Interviewer: How does a small protein grip an exposed strand edge, where backbone groups need hydrogen bonds and the surrounding side chains mix oily surface with charge? Our target is NADH-quinone oxidoreductase subunit C from the Asgard group.

Target sequence: MSDKEEPGEHHPADREGHETEYELFDEIMNDNPDAVIEEGSYVHKQPRRVFIQVKKDKFRDFAKYLKEEQGVWQCSTLSGRDLGDDLQACYHFFLNDRNISLTARVNVPRDKPEYPSIVDLFPAFEYVENELYEMYGVVAVGLEKKHRVELPEDWPEDEHPLRKDWDDPRGVRERIKRPPVPSAKKEAQ

Starting 67-residue minibinder: MKVIGVHLRRYPGDPRYWILRVILEDDDGNYEFYSFRFANRRELVEYLRLHFPEQFDEVLRITEALM

Structure prediction before any mutation:
């Protein structure tokens, strides 16, 4: 018997043990047929994790739905990915009443990487939406306070060091280390 | 996935919070970038268990060394 199961593979018998997650998942998919992308949406094998792929042009509507219809008032984090043809913003919400982590994923084209900011709905994302722009060049349209939060002030505006195609054209990474710090200080105690 | 960056600083404008950035790289050169805010160790541990189950010990140790 296989010990491995892929998230999002759902048989009627496979829903047992994840009833709370599937209740939420089914509700979201039924309530948002125009905003969600079924292929990228699933209940993860890791307990209490739900992933929803959202169309960028509907992302603001979906975020509003989470706030107004699902009672989401707090969000925990934002992450970013370079998928090659697309860049991805991953918004991580925590639904306290259900004890479920919901990740909303938004893909944007690499050559026009824009999606609507949701900072007016969830102010806690302001800092991290700015970080996503600095690191990947993904533009959260409508973000009022666009300023440097991580990279040095003299960093070129059009260089985003976590993109796969950033070649470090001036040798900055090799001479002074990558902008992200890769190692920990063990002797700091 | 391997950790290639860990940064910790006080959250700008509100010193009750930390903000942690973690950057990972897989064998194919894909980067994942996480940035999250926390107020205390319990919140930190909860986030690390959720998002970095394979790297939990490493990321926690590095983060505490930076605090």
């Amino acid at each position: 018997m296989s010990d491995k199961e892929e998230p999002g593979e759902h048989h009627p018998a496979d829903r047992e043990g994840h009833e709370t997650e599937y209740e939420l998942f089914d509700e979201i998919m039924n309530d948002n047929p125009d905003a969600v992308i079924e292929e990228g949406s699933y209940v993860h094998k890791q307990p209490r994790r739900v992933f929803i792929q959202v169309k960028k042009d509907k992302f603001r509507d979906f975020a509003k739905y989470l706030k107004e219809e699902q009672g989401v008032w707090q969000c925990s984090t934002l992450s970013g990915r370079d998928l090659g043809d697309d860049l991805q913003a991953c918004y991580h919400f925590f639904l306290n009443d259900r004890n479920i982590s919901l990740t909303a994923r938004v893909n944007v084209p690499r050559d026009k990487p824009e999606y609507p900011s949701i900072v007016d709905l969830f102010p806690a994302f302001e800092y991290v939406e700015n970080e996503l722009y600095e690191m990947y060049g993904v533009v959260a349209v409508g973000l009022e306070k666009k300023h440097r939060v991580e990279l040095p002030e003299d960093w070129p505006e059009d260089e985003h060091p976590l993109r796969k195609d950033w070649d470090d054209p001036r040798g900055v990474r090799e001479r002074i280390k990558r902008p992200p710090v890769p190692s920990a200080k063990k002797e700091a105690q | 996935m391997k950790v290639i960056g860990v940064h910790l600083r006080r959250y700008p404008g509100d010193p009750r919070y930390w903000i942690l950035r973690v950057i990972l790289e897989d064998d194919d050169g894909n980067y994942e970038f996480y940035s999250f805010r926390f107020a205390n160790r319990r919140e930190l541990v909860e986030y690390l268990r959720l998002h970095f189950p394979e790297q939990f010990d490493e990321v926690l140790r590095i983060t505490e060394a930076l605090m």

Designer: The binder pairs its third strand with that edge, at target Leu78 and Gly80. All structures and outcomes here are computed predictions, not measurements. Each round starts from the best design so far.

Interviewer: Weaker or stronger: the binder with valine in place of His7?

Designer: Neither, by prediction. On the first strand, histidine only grazes target Glu150 and Pro179, so little seems lost when valine makes no lasting contact. His7 stays.

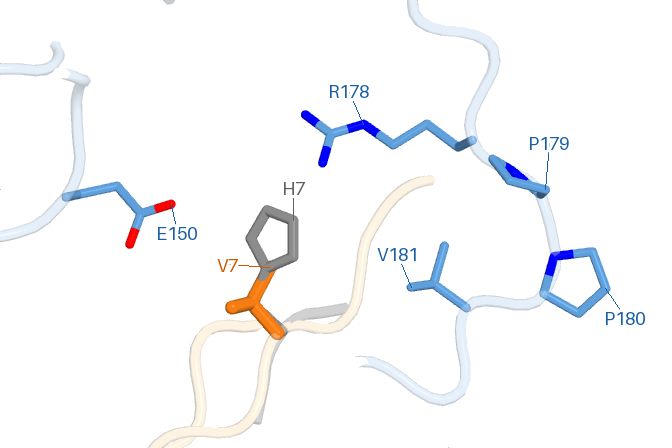
Valine (orange) replaces binder His7 (gray), with target Glu150 and Pro179 in blue. In every panel, a dashed line is a polar contact in that particular model; the text counts only contacts that most of the models share.

Interviewer: Does tyrosine in place of Gly13 gain or lose affinity?

Designer: It gains predicted affinity and is kept. Glycine offers no side chain in this loop, whereas tyrosine lies against target Glu126 and Tyr127, probably burying more surface.

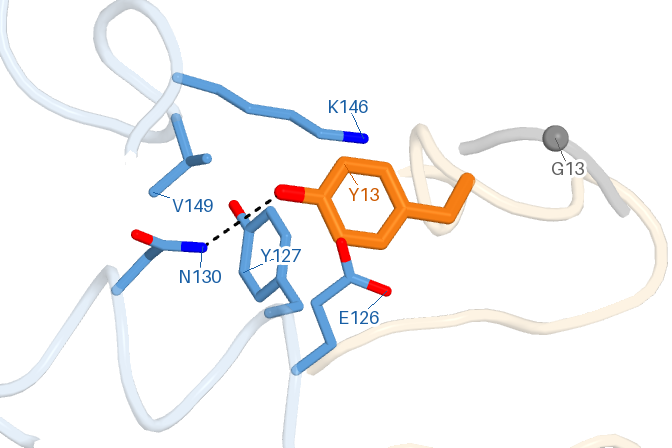
Tyrosine replaces binder Gly13, near target Glu126 and Tyr127.

Interviewer: With methionine in place of Phe36, does the binder hold on as well?

Designer: Yes, and even better in the model, so we keep it. Both third-strand residues rest on target Thr77. Flexible methionine may fit more easily, and binder His51 also regains contact with that threonine.

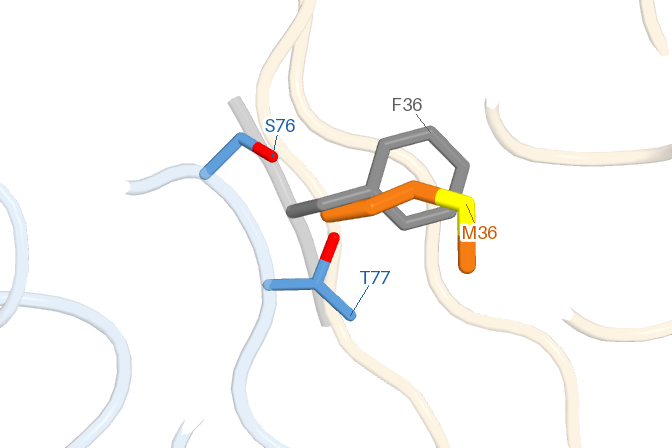
Methionine replaces binder Phe36, near target Ser76 and Thr77.

Interviewer: Valine in place of Ile4, with tryptophan in place of Tyr34: tighter, looser or the same?

Designer: Tighter, as computed, and both carry forward. Tyrosine touches target Ser79, while the broader tryptophan also covers Thr77 and His92. On the first strand, valine retains little of isoleucine's contact with target Lys177. Neither change can be credited alone.

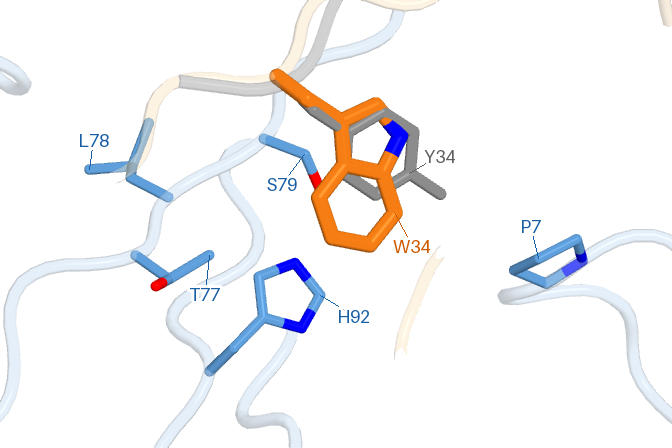
Tryptophan replaces binder Tyr34, near target Thr77, Ser79 and His92.

Interviewer: Is valine in place of Leu8 expected to enhance or reduce affinity?

Designer: It is expected to reduce it greatly, so leucine stays. Neither residue steadily touches the target, yet the binder shifts position. Leucine may support the fold from the first strand, though the contacts cannot establish that.

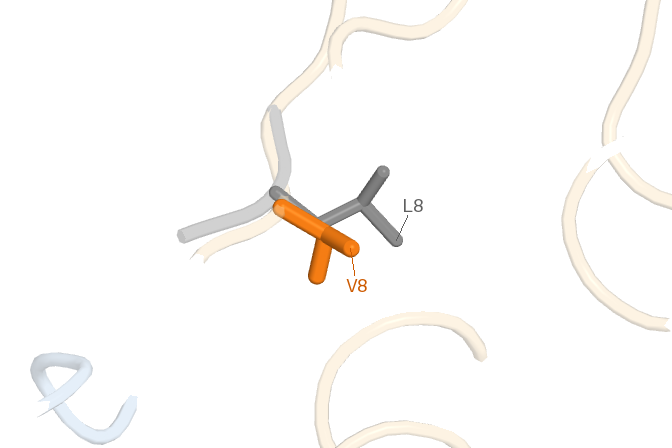
Valine replaces binder Leu8, with no target residue close enough to draw.

Interviewer: Weaker or stronger with tryptophan in place of Ile19?

Designer: Weaker in the prediction, and it is dropped. Isoleucine, on the second strand, meets target Tyr127. Tryptophan additionally reaches target Val128 and hydrogen-bonds to Glu131, but its bulk may cost more than those contacts return.

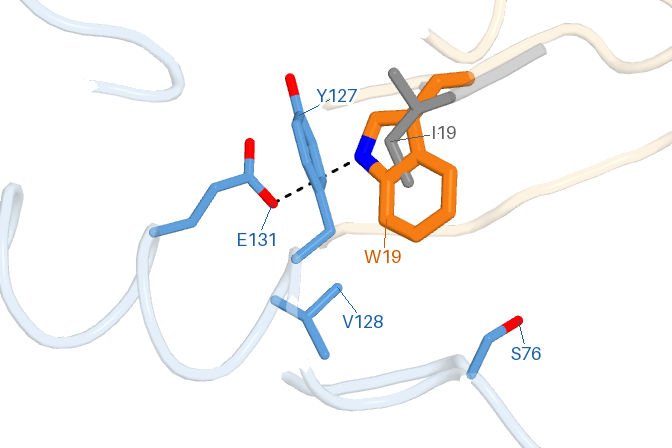
Tryptophan replaces binder Ile19, near target Tyr127, Val128 and Glu131.

Interviewer: Take glutamine in place of Glu25 and leucine in place of Arg37. Is affinity gained or lost?

Designer: Much predicted affinity is lost, and neither is kept. Glutamine gives up the second strand's salt bridge to target Lys177. Leucine trades arginine's packing against target Ser76 for backbone hydrogen bonds. Two charges disappear together, so the cause remains unresolved.

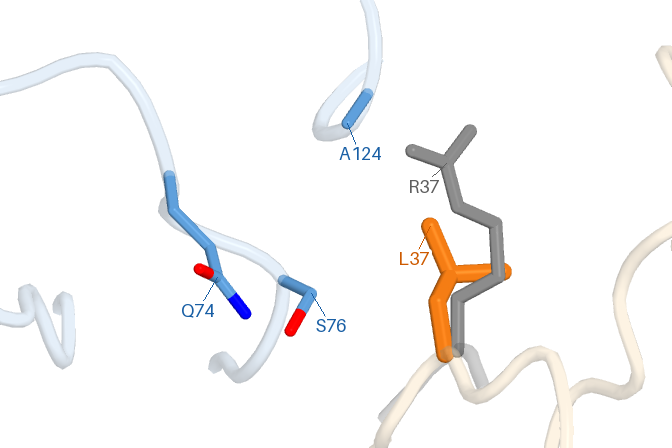
Leucine replaces binder Arg37, near target Gln74, Ser76 and Ala124.

Interviewer: Does the binder hold on as well with methionine in place of Phe33?

Designer: Even better, the model says, and it carries forward. This third-strand position keeps its backbone bond to target Gly80 and its contacts with Glu131, Met135, Tyr136 and Leu162. Methionine adds target Leu132 and a backbone hydrogen bond to Tyr136, suggesting that a flexible chain suits this largely oily pocket better than a rigid ring.

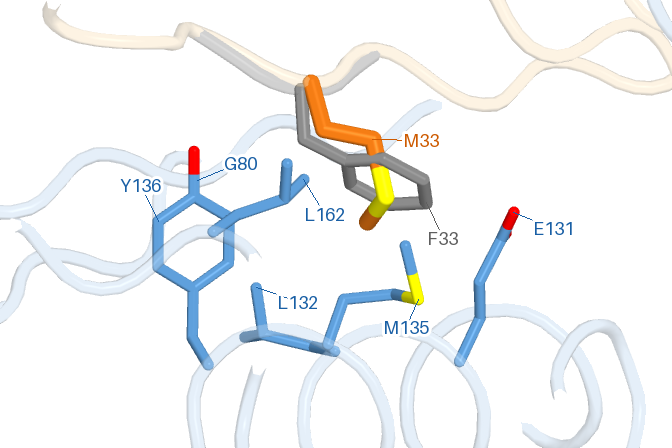
Methionine replaces binder Phe33, near target Leu132, Met135 and Tyr136.

Interviewer: What is the verdict on serine in place of Ile19?

Designer: About the same predicted binding, so isoleucine stays. Serine still touches target Tyr127. Given the tryptophan result, this position seems to tolerate shrinking better than enlargement.

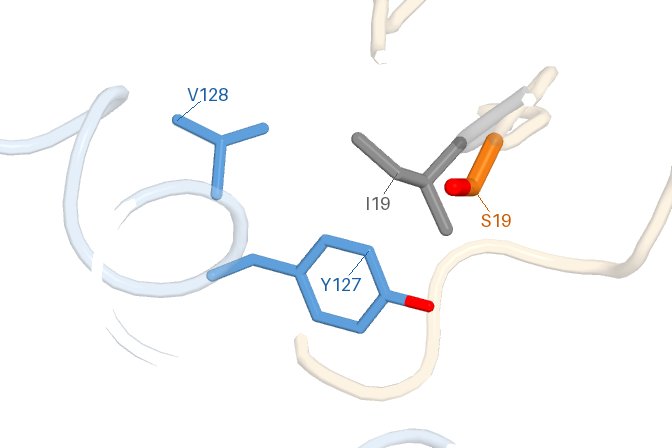
Serine replaces binder Ile19, near target Tyr127 and Val128.

Interviewer: Isoleucine in place of Glu32, phenylalanine in place of Glu46 and leucine in place of Tyr47: enhancing or reducing?

Designer: Expected to be enhancing, and all are kept. On the third strand, isoleucine loses glutamate's salt bridge to target Arg81 but still leans against it. In the first helix, where neither old residue has a steady contact, phenylalanine meets target Phe94 and leucine brushes Thr77. Added nonpolar surface may explain their joint gain.

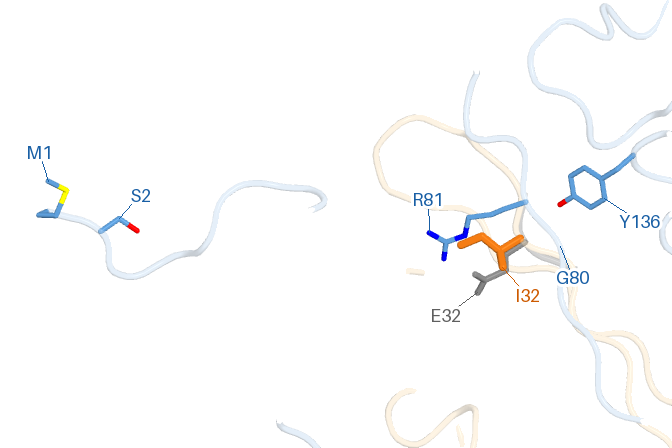
Isoleucine replaces binder Glu32, near target Gly80, Arg81 and Tyr136.

Interviewer: Weaker or stronger with lysine in place of His7?

Designer: Neither, as modelled, and histidine remains. It skims target Pro179 and Pro180, whereas lysine forms a salt bridge with target Glu150. The cost of stripping water from those charges may cancel their attraction.

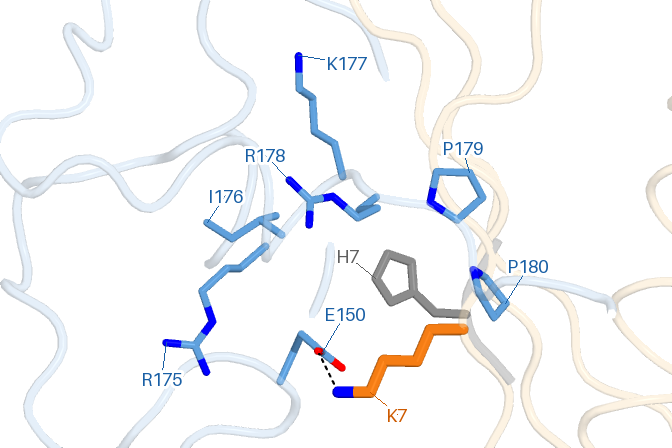
Lysine replaces binder His7, near target Glu150, Pro179 and Pro180.

Interviewer: Does serine in place of Gly5 gain or lose affinity?

Designer: Neither; predicted affinity is essentially unchanged, so glycine stays. Serine gives this otherwise unengaged first-strand position a hydrogen bond to the backbone of target Ile176, perhaps merely replacing one to water.

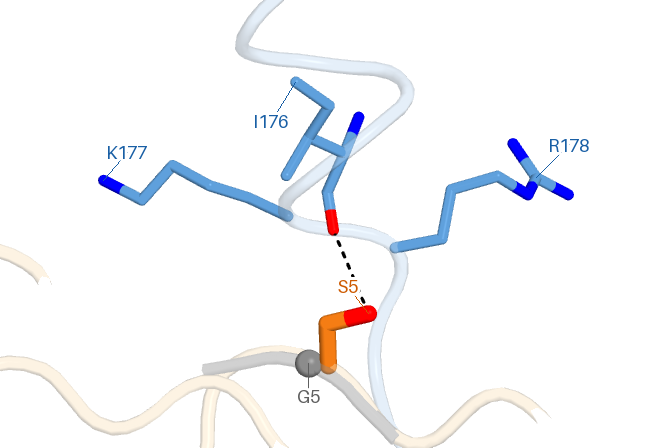
Serine replaces binder Gly5, near target Ile176 and Lys177.

Interviewer: Is the hold as good with leucine in place of Ile23?

Designer: About as good, by prediction, and isoleucine stays. It has no steady contact at this stage, while leucine reaches target Leu162 and Lys177 from the second strand. Binder Arg21 loses packing against target Glu131, possibly offsetting that.

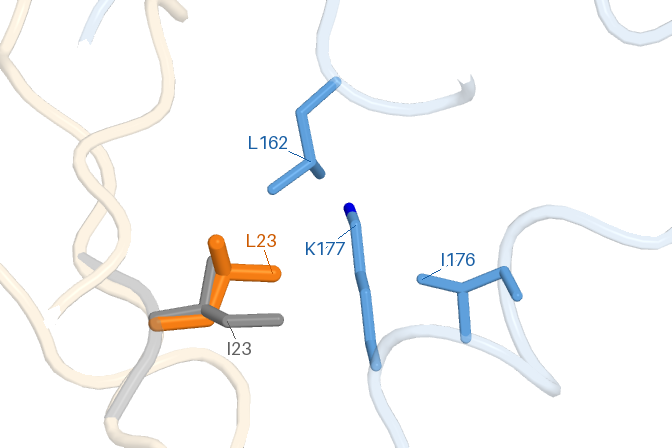
Leucine replaces binder Ile23, near target Leu162 and Lys177.

Interviewer: Tighter, looser or the same with alanine in place of Tyr11?

Designer: Looser in the model, so tyrosine is retained. Its ring lies against target Tyr127, a contact alanine loses. Binder Tyr13 also slips off target Glu126, suggesting that these loop rings work together.

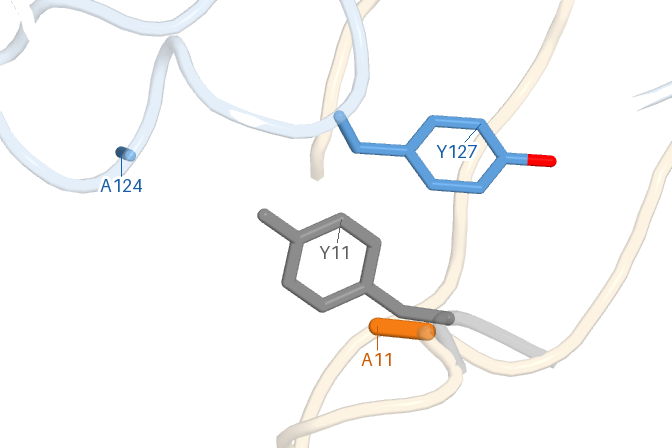
Alanine replaces binder Tyr11, near target Ala124 and Tyr127.

Interviewer: Should arginine in place of Phe46 enhance or reduce affinity?

Designer: It is expected to do neither, and phenylalanine stays. Arginine keeps only a glancing contact with target Phe94, so the ring contact seems dispensable, despite arriving in a favorable group of changes.

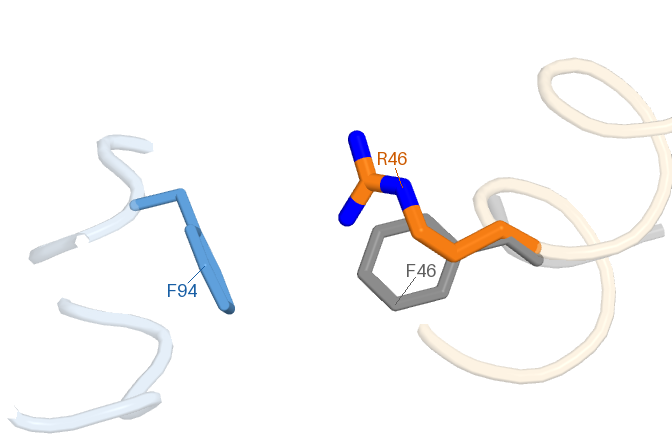
Arginine replaces binder Phe46, near target Phe94.

Interviewer: Weaker or stronger with glycine in place of His7 and aspartate in place of Tyr31?

Designer: Neither, as computed, and the pair is set aside. Glycine, like histidine, grazes target Pro179. On the third strand, aspartate exchanges tyrosine's contacts with target Leu162 and Arg173 for a salt bridge to Lys177. The backbone bond to target Tyr136 survives, which may help explain the tolerance.

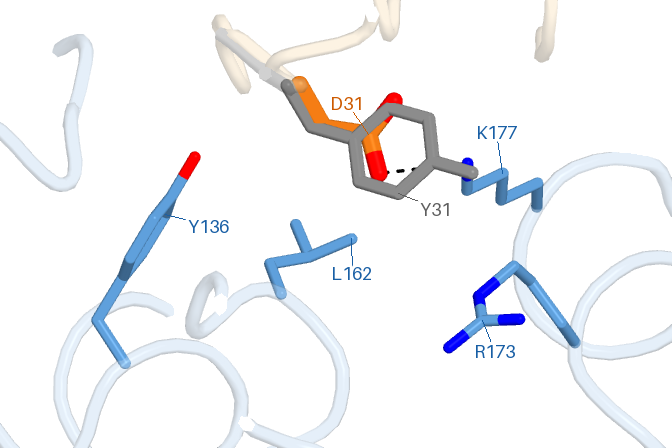
Aspartate replaces binder Tyr31, near target Tyr136, Leu162, Arg173 and Lys177.

Interviewer: Which design comes out best overall?

Designer: The one carrying Val4, Tyr13, Ile32, Met33, Trp34, Met36, Phe46 and Leu47. It ranks far above the start, with a confidently predicted interface.

Its sequence: MKVVGVHLRRYPYDPRYWILRVILEDDDGNYIMWSMRFANRRELVFLLRLHFPEQFDEVLRITEALM

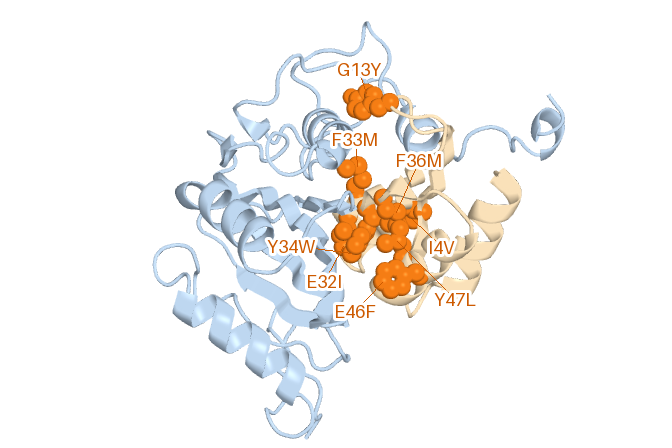
The whole complex shows the target in pale blue and the binder in pale orange, with side chains that differ from the start as orange spheres.

Interviewer: So what does this target want from a binder?

Designer: The predictions favor a strand paired with target Leu78 and Gly80 through binder positions 35 and 33, with flexible, nonpolar methionines at 33 and 36. They also favor loop tyrosines at 11 and 13 around target Tyr127. Binder Trp34 and the nonpolar residues at 32, 46 and 47 have support only within groups of changes. Binder Arg21 forms salt bridges with target Glu131 and Glu150, though it is never varied.

The predictions argue against tryptophan's bulk at binder position 19, trimming Leu8 or Tyr11, and removing the charges at 25 and 37 together. Extra polar contacts from positions 5 and 7 bring no clear predicted gain.